Designing a minibinder against the small subunit of DNA polymerase V

The target was the autoproteolytic subunit of bacterial DNA polymerase V, an error-prone enzyme that copies past DNA damage.

Target sequence: MKGDEPMPEPIETPPLMATPAACGFPSPAEQYVDPPLDLNELLVKKPAATYFVRASGDSMIGAGIAPGDILVVDRSLDAFDGAIVIACIDNEFTVKYFRKDEAGIRLEPANPAYPVIRFSGDKELRLFGIVTACIRQFQRHG

Starting binder, 87 residues: MKLKEITLGGEIKIHVNDKGEVVIETEDGDIDIRIYRYRYKDGDDEYIIVIIIIRRGDKLRIIIVIIKPNGEFEDIYIIKFFRRRRQ

Co-folded model of the target and the binder:
Amino acid sequence: MKGDEPMPEPIETPPLMATPAACGFPSPAEQYVDPPLDLNELLVKKPAATYFVRASGDSMIGAGIAPGDILVVDRSLDAFDGAIVIACIDNEFTVKYFRKDEAGIRLEPANPAYPVIRFSGDKELRLFGIVTACIRQFQRHG
Amino acid sequence: MKLKEITLGGEIKIHVNDKGEVVIETEDGDIDIRIYRYRYKDGDDEYIIVIIIIRRGDKLRIIIVIIKPNGEFEDIYIIKFFRRRRQ
């Protein structure tokens, strides 16, 4: 994340098809007209609260998030134990597991090379949102 | 594109049965997989877009394969969905 800006800017949606399917969804019966498949509907439940953020580090590689992946973030969801979150700590954004138990809140990496982040009186946790999906693109060219 | 049998990641086989239904086989019999295929025209070019939706319980993964007119794959997207709520 860059500088002292309050939150990451949304990034442009990756180049996906405009509409994934118009031919419907086949079933064993195959006697009905399937609704169109809309990937944006699957990815974006609440457009006004949904952001796309590019991952820049490898602290969550064990969760399947690699540098360069595009994260789908929903700011309307409440954090829960085991959620993947984008948090702002000391004006820096990071992606971690959100862990909450009777001992308190901590942020855990999915990479043993990185420390667990614990919160005492001086450090303030601000959650940007919950990561609901990860998009990775593989191109033959370029 | 003809769907005879496609192996993805070494774990998933995709074929079309005698009823014309797309069948997906995996070592894990609890995986539900569905495939959409449609044609997309861009000017004079016609692409085939194959969308594979893979579900196992609450876990969802989507694979999108864009196939060029010459039969080569142009792009592959893999989308992994995470938990949205407490269990």
């Amino acid at each position: 994340m860059k500088g002292d800006e309050p939150m990451p800017e949304p990034i442009e949606t990756p180049p996906l098809m405009a509409t994934p399917a118009a031919c419907g969804f086949p079933s064993p019966a195959e006697q009905y007209v399937d609704p169109p498949l809309d990937l944006n509907e699957l990815l974006v439940k609440k457009p006004a609260a949904t952001y796309f953020v590019r991952a820049s580090g490898d602290s969550m590689i064990g969760a399947g998030i690699a540098p360069g992946d595009i994260l789908v973030v929903d700011r309307s969801l409440d954090a829960f134990d085991g959620a993947i979150v984008i948090a702002c700590i000391d004006n820096e954004f990071t992606v971690k597991y959100f862990r909450k138990d009777e001992a308190g809140i901590r942020l855990e990496p999915a990479n043993p090379a990185y420390p667990v982040i614990r919160f005492s009186g001086d450090k303030e946790l601000r959650l940007f949102g919950i990561v609901t999906a990860c998009i990775r693109q593989f191109q033959r060219h370029g | 594109m003809k769907l005879k049998e496609i192996t993805l990641g070494g774990e998933i086989k995709i074929h079309v049965n005698d009823k014309g239904e797309v069948v997906i086989e995996t070592e894990d019999g609890d995986i539900d997989i569905r495939i959409y295929r449609y044609r997309y025209k861009d000017g004079d070019d016609e692409y085939i877009i194959v969308i594979i939706i893979i579900r196992r319980g609450d876990k969802l993964r989507i694979i999108i394969v864009i196939i060029k007119p010459n039969g080569e794959f142009e792009d592959i997207y893999i989308i992994k969905f995470f938990r949205r709520r407490r269990q």

The site centered on the target's strand from Val131 to Gln137, flanked by helical Leu39, Leu42 and Leu43 and by loop residues such as Ile65, Phe80 and Phe138. The starting binder paired its seventh strand with that target strand and followed it with an arginine-rich tail. All structures and binding effects described here were computed, so none should be taken as an experimental result. Each variant was built from, and compared with, the running best, which at first was the starting binder.

Variant 1. Binder Ile62 to Met left predicted binding essentially unchanged. Both side chains rested against target Leu39 from the binder's sixth strand, which suggested that this hydrophobic contact could accept either a branched or a flexible chain. The change was not kept.

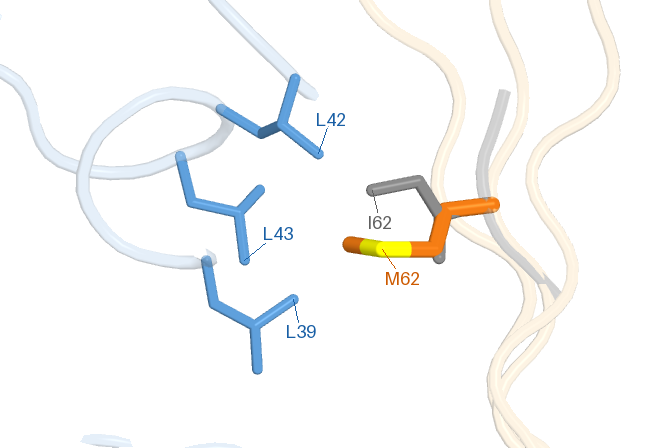
Ile62 to Met near target Leu39, Leu42 and Leu43, with the old side chain gray, the new one orange and target residues blue. Only one of the repeated predictions is pictured each time, with dashes for its possible hydrogen bonds; some don't hold up in repeat predictions, and the text doesn't count them.

Variant 2. With binder Phe82 changed to Met, the modelled interaction got weaker. Just past the seventh strand, the ring had nestled among target Ile65, Ile84 and Val131 through Cys134. Methionine kept the backbone hydrogen bond to target Thr132 but no longer reached target Ile84. The pose shifted, and binder Arg84 lost contact with Thr132. A slimmer chain probably filled this pocket less well, and Phe stayed.

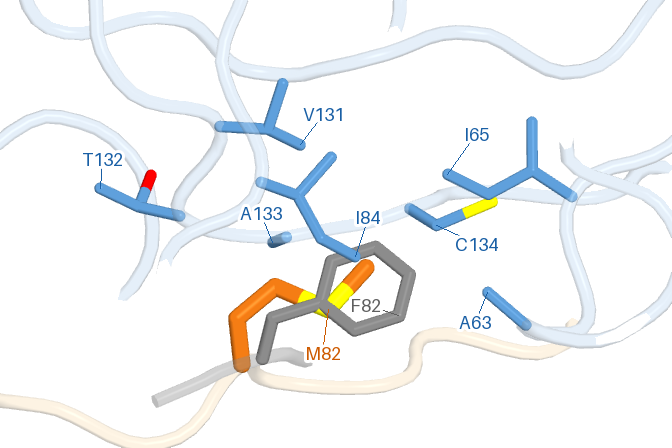
Phe82 to Met among target Ile65, Ile84 and Val131 through Cys134.

Variant 3. Binder Glu74 to Tyr made no real difference to predicted binding. This seventh-strand position made a backbone hydrogen bond, to target Arg140 before and His141 after. A main-chain contact would be expected to depend little on the side chain. The running best stayed as it was.

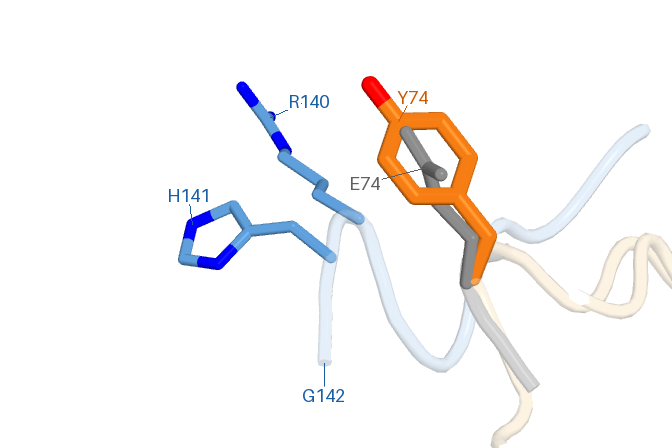
Glu74 to Tyr beside target Arg140, His141 and Gly142.

Variant 4. Together, binder Ile62 to Phe and Tyr77 to Trp were predicted to impair binding, and the variant could not be placed reliably. Ile62 had touched target Leu39, while Tyr77 had lain against target Leu16 and Gln137 and hydrogen bonded to the latter. Larger rings may have crowded the interface, and tryptophan lacks tyrosine's hydroxyl, but neither change could be singled out. Both were dropped.

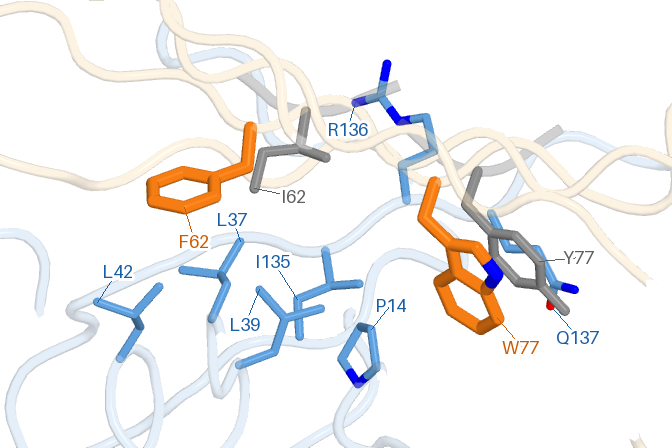
Tyr77 to Trp and Ile62 to Phe, with target Leu37, Leu39, Ile135 and Gln137.

Variant 5. Predicted binding was much weaker after binder Phe81 to His and Arg86 to Lys, with no dependable model of the complex. Phe81 had sat against target Leu42, Leu43 and Ala133, and Arg86 in the tail against target Phe80. A polar imidazole seemed a poor match for the leucines, though the tail change may also have contributed. Neither was kept.

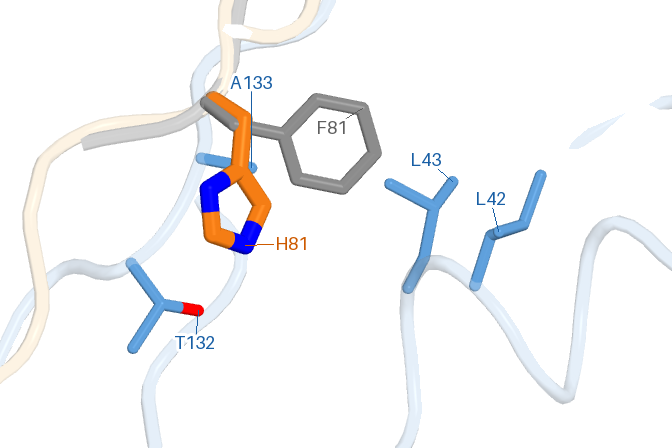
Phe81 to His near target Leu42, Leu43 and Ala133.

Variant 6. Binder Ile76 to Leu with Phe82 to Thr greatly reduced predicted binding and left the pose uncertain. Ile76 had met target Phe138 through both its side chain and a backbone hydrogen bond. Small, polar threonine would be expected to leave much of the pocket around position 82 empty, but its effect was not separated from the leucine's. The pair was discarded.

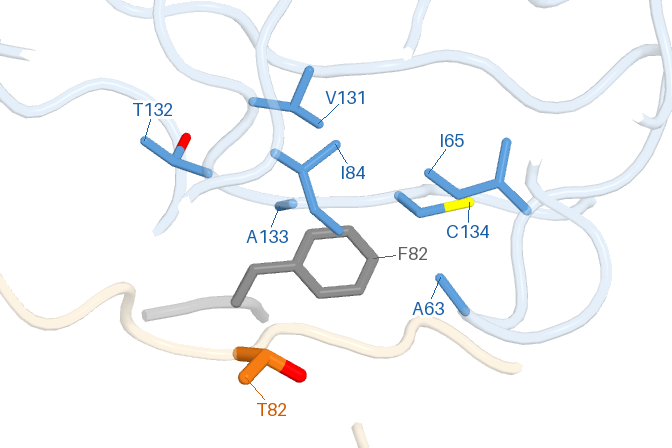
Phe82 to Thr, laid onto the earlier design's pose, with target Ile65, Ile84, Val131 and Cys134.

Variant 7. The modelled interaction got far weaker when binder Phe81 alone was changed to Tyr, and no trustworthy pose emerged. The only addition was a hydroxyl on the ring that had faced target Leu42, Leu43 and Ala133. That patch probably offered it neither room nor a hydrogen-bonding partner, so Phe was retained.

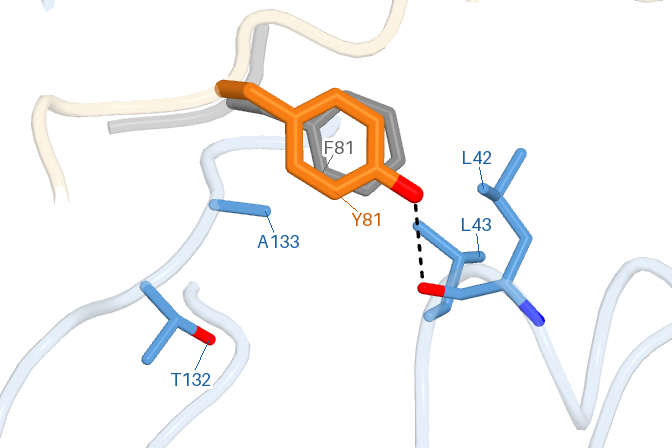
Phe81 to Tyr beside target Leu42, Leu43 and Ala133.

Variant 8. Binder Ile79 to Gln was predicted to impair binding severely, leaving the binder's placement in doubt. From the middle of the pairing strand, isoleucine had contacted target Leu43 and Ile135. Burying an amide between them would likely cost hydrogen bonds to water with nothing in return. Ile stayed.

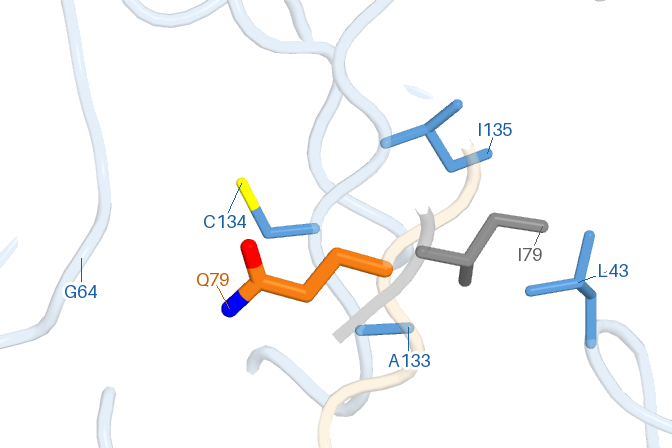
Ile79 to Gln, laid onto the earlier design's pose, near target Leu43, Ala133 and Ile135.

Variant 9. With binder Ile33 to Val and Lys80 to Gln, predicted binding was stronger. Position 33, in the fourth strand, had no lasting target contact in either form. Gln80 preserved the lysine's hydrogen bonds to the backbones of target Ala63 and Cys134, and binder Met1 gained contact with target Phe138. Removing a charge from a partly enclosed spot may have helped, but neither change was tested alone. This variant became the running best, carrying both forward.

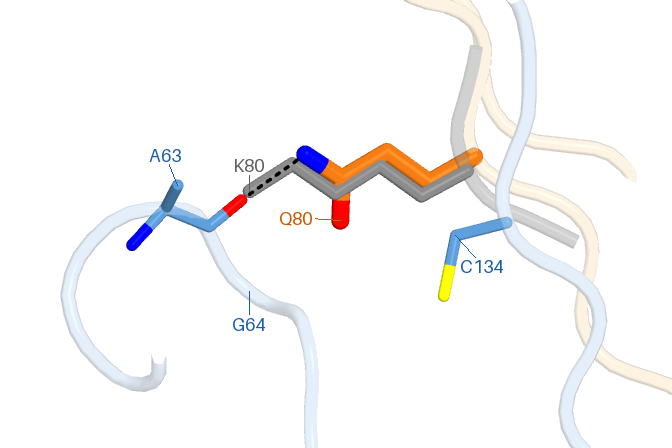
Lys80 to Gln next to target Ala63, Gly64 and Cys134.

Variant 10. Binder Arg86 to His reduced predicted binding. Arginine had lain against target Phe80, which histidine only grazed. Binder Arg83 also lost that ring, and binder Arg84 lost target Lys45. A long side chain, able to lay a positive charge over an aromatic face, may have helped to hold the whole tail down. The change was dropped.

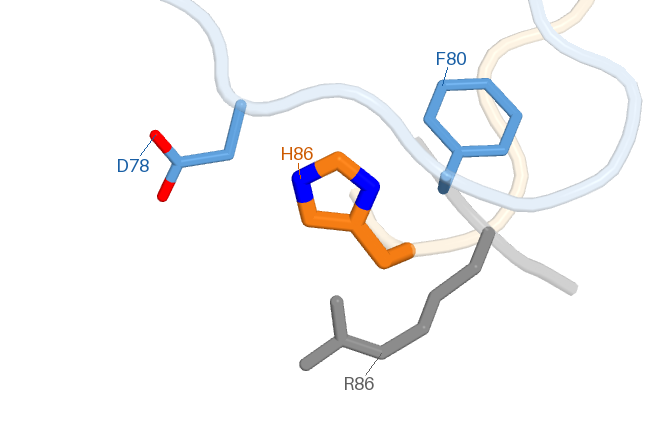
Arg86 to His near target Asp78 and Phe80.

Variant 11. Predicted binding was about the same after binder Glu72 to Asp and Phe81 to Met. The shorter acid lost a loop salt bridge to target Arg140, and binder Met1 left target Phe138. Met81 kept the contacts with target Leu42, Leu43 and Ala133. Set beside the His and Tyr variants, this suggested that position 81 needed a nonpolar side chain more than a ring. Neither change was adopted.

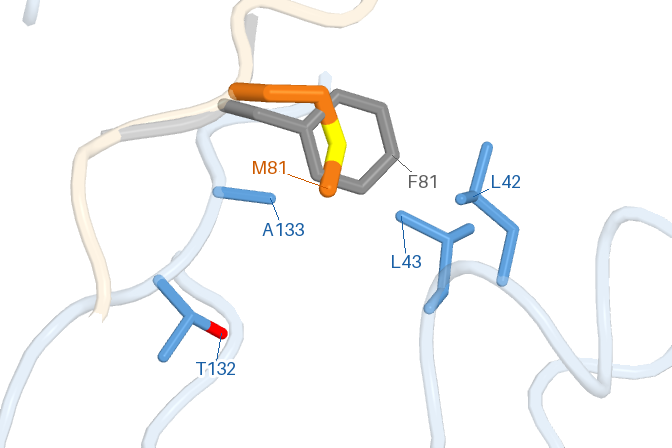
Phe81 to Met with target Leu42, Leu43 and Ala133.

Variant 12. Changing binder Gly9 to Leu left the modelled interaction about as strong as before. This loop position made no consistent target contact either way. Elsewhere, binder Tyr38 met target Tyr32, and binder Lys68 no longer sat near the like-charged target Arg140, without net benefit. Gly stayed.

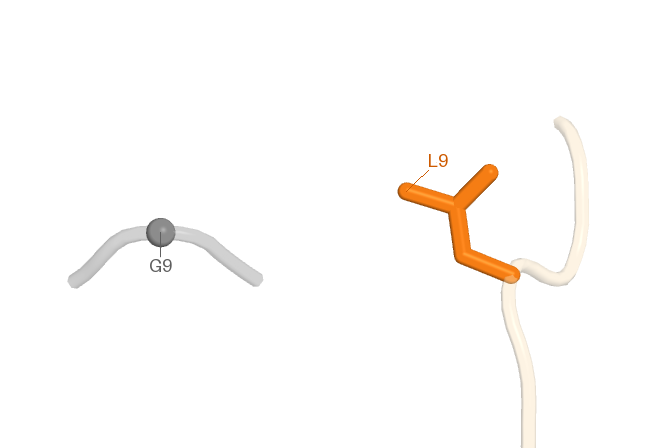
Gly9 to Leu, with the old binder laid onto the new pose and no target residue close enough to draw.

Variant 13. Binder Ile49 to Val and Arg85 to Lys had no clear effect on predicted binding. The shorter valine, in the fifth strand, gave up contact with target Pro20, while position 85 only brushed target Phe80 in both forms. Binder Met1 again left target Phe138. These contacts appeared to be peripheral, and the running best stood.

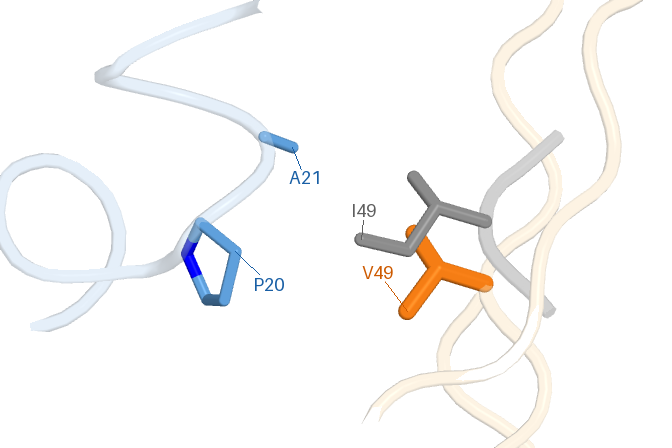
Ile49 to Val near target Pro20 and Ala21.

Variant 14. Predicted binding was far weaker with binder Tyr40 to Met and Phe82 to Leu. Met40, in the fourth strand, gained a contact with target Tyr32. Leu82 kept the backbone bond to target Thr132 but lost target Ile65 and Cys134, and binder Arg84 lost its salt bridge to target Asp74. Other peripheral contacts came and went. An underfilled pocket fitted all three replacements at position 82, although Met40 could not be ruled out here. Both changes were discarded.

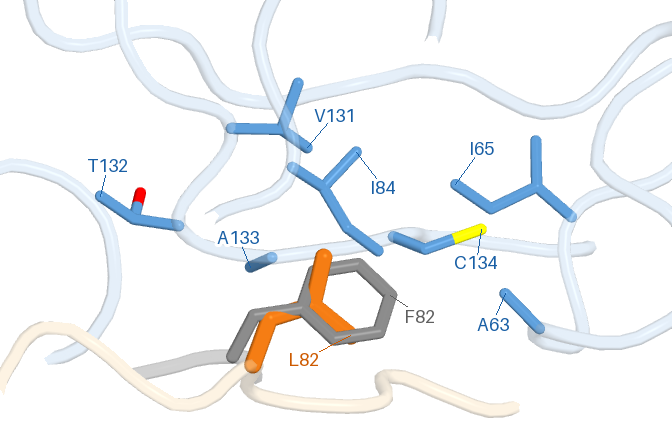
Phe82 to Leu among target Ile65, Ile84 and Val131 through Cys134.

Variant 15. Binder Ile79 to Lys sharply reduced predicted binding and gave no credible placement on the target. A charged group replaced the hydrocarbon that had lain against target Leu43 and Ile135. As with glutamine, the likely cause was a water-loving side chain in an oily environment. Ile was retained.

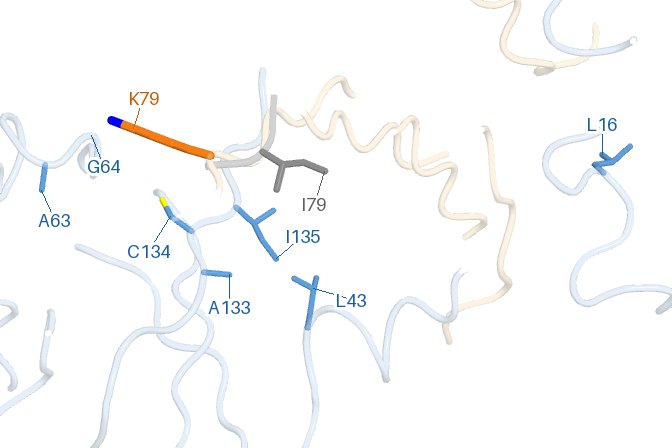
Ile79 to Lys near target Leu16, Leu43 and Ile135.

Variant 16. Binder Arg61 to Trp was predicted to improve binding greatly. Neither residue at this sixth-strand position held a contact with the target, so direct interactions did not explain the gain. Binder Ile79 newly reached target Leu16 and Leu39, while binder Met1, Tyr36 and Ile53 lost target Phe138, Asp34 and Leu37, respectively. Tryptophan may have altered how the binder's sheet settled against the site. The variant became the running best.

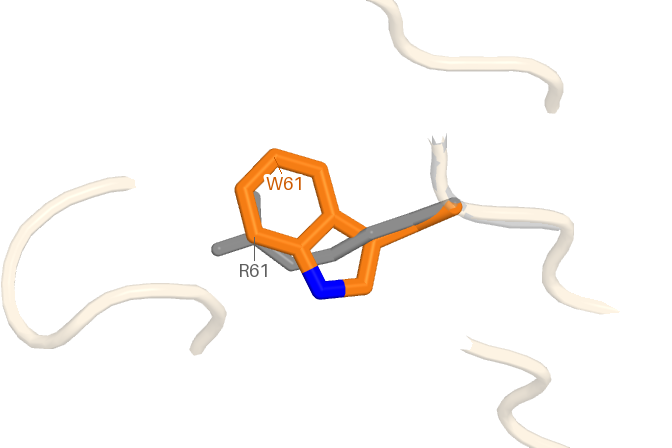
Arg61 to Trp, with no target residue close enough to draw.

Variant 17. The modelled interaction got weaker with binder Tyr36 to Arg and Arg86 to His. Tyr36, in the fourth strand, had by then no persistent target contact, and arginine only skimmed target Pro36. His86 lost target Phe80. The pose shifted, taking binder Tyr40 off target Pro20 and binder Tyr77 and Ile79 off target Leu16. His86 had already been unfavorable alone, but the share due to Arg36 was unclear. Neither was kept.

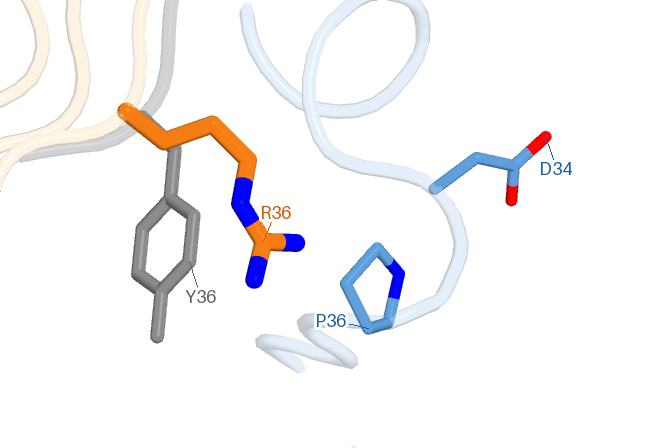
Tyr36 to Arg near target Asp34 and Pro36.

The best design overall was variant 16, which carried Ile33 to Val, Arg61 to Trp and Lys80 to Gln. Its predicted binding was far stronger than that of the starting binder, and its interface was modelled with confidence.

Final sequence: MKLKEITLGGEIKIHVNDKGEVVIETEDGDIDVRIYRYRYKDGDDEYIIVIIIIRRGDKLWIIIVIIKPNGEFEDIYIIQFFRRRRQ

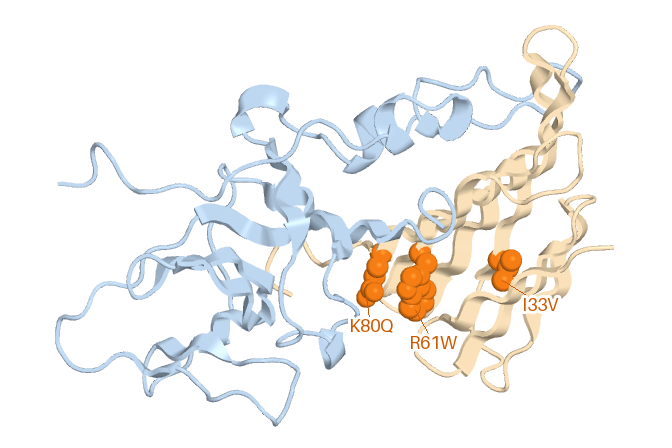
The whole final complex, with the target pale blue, the binder pale orange and side chains that differ from the start as orange spheres.

For this target, the predictions favored a binder whose positions 76, 78, 80 and 82 made backbone hydrogen bonds to target Phe138, Arg136, Cys134 and Thr132, with hydrophobic side chains anchoring that pairing. They favored Phe at binder position 82 to fill the pocket by target Ile65 and Ile84, Ile at 79 against target Leu16, Leu39 and Ile135, and Phe or Met at 81 against target Leu42 and Leu43. Binder Tyr77 supplied both packing and a hydrogen bond at target Gln137, and in the tail, binder Arg84 paired with target Asp74 while Arg86 covered target Phe80. Away from direct contact, Trp was favored at binder position 61, and Gln80 with Val33 was favored as a pair. The predictions argued against polar or charged groups at binder positions 79 and 81, smaller side chains at 82, histidine at 86, and larger rings at 62 and 77 together.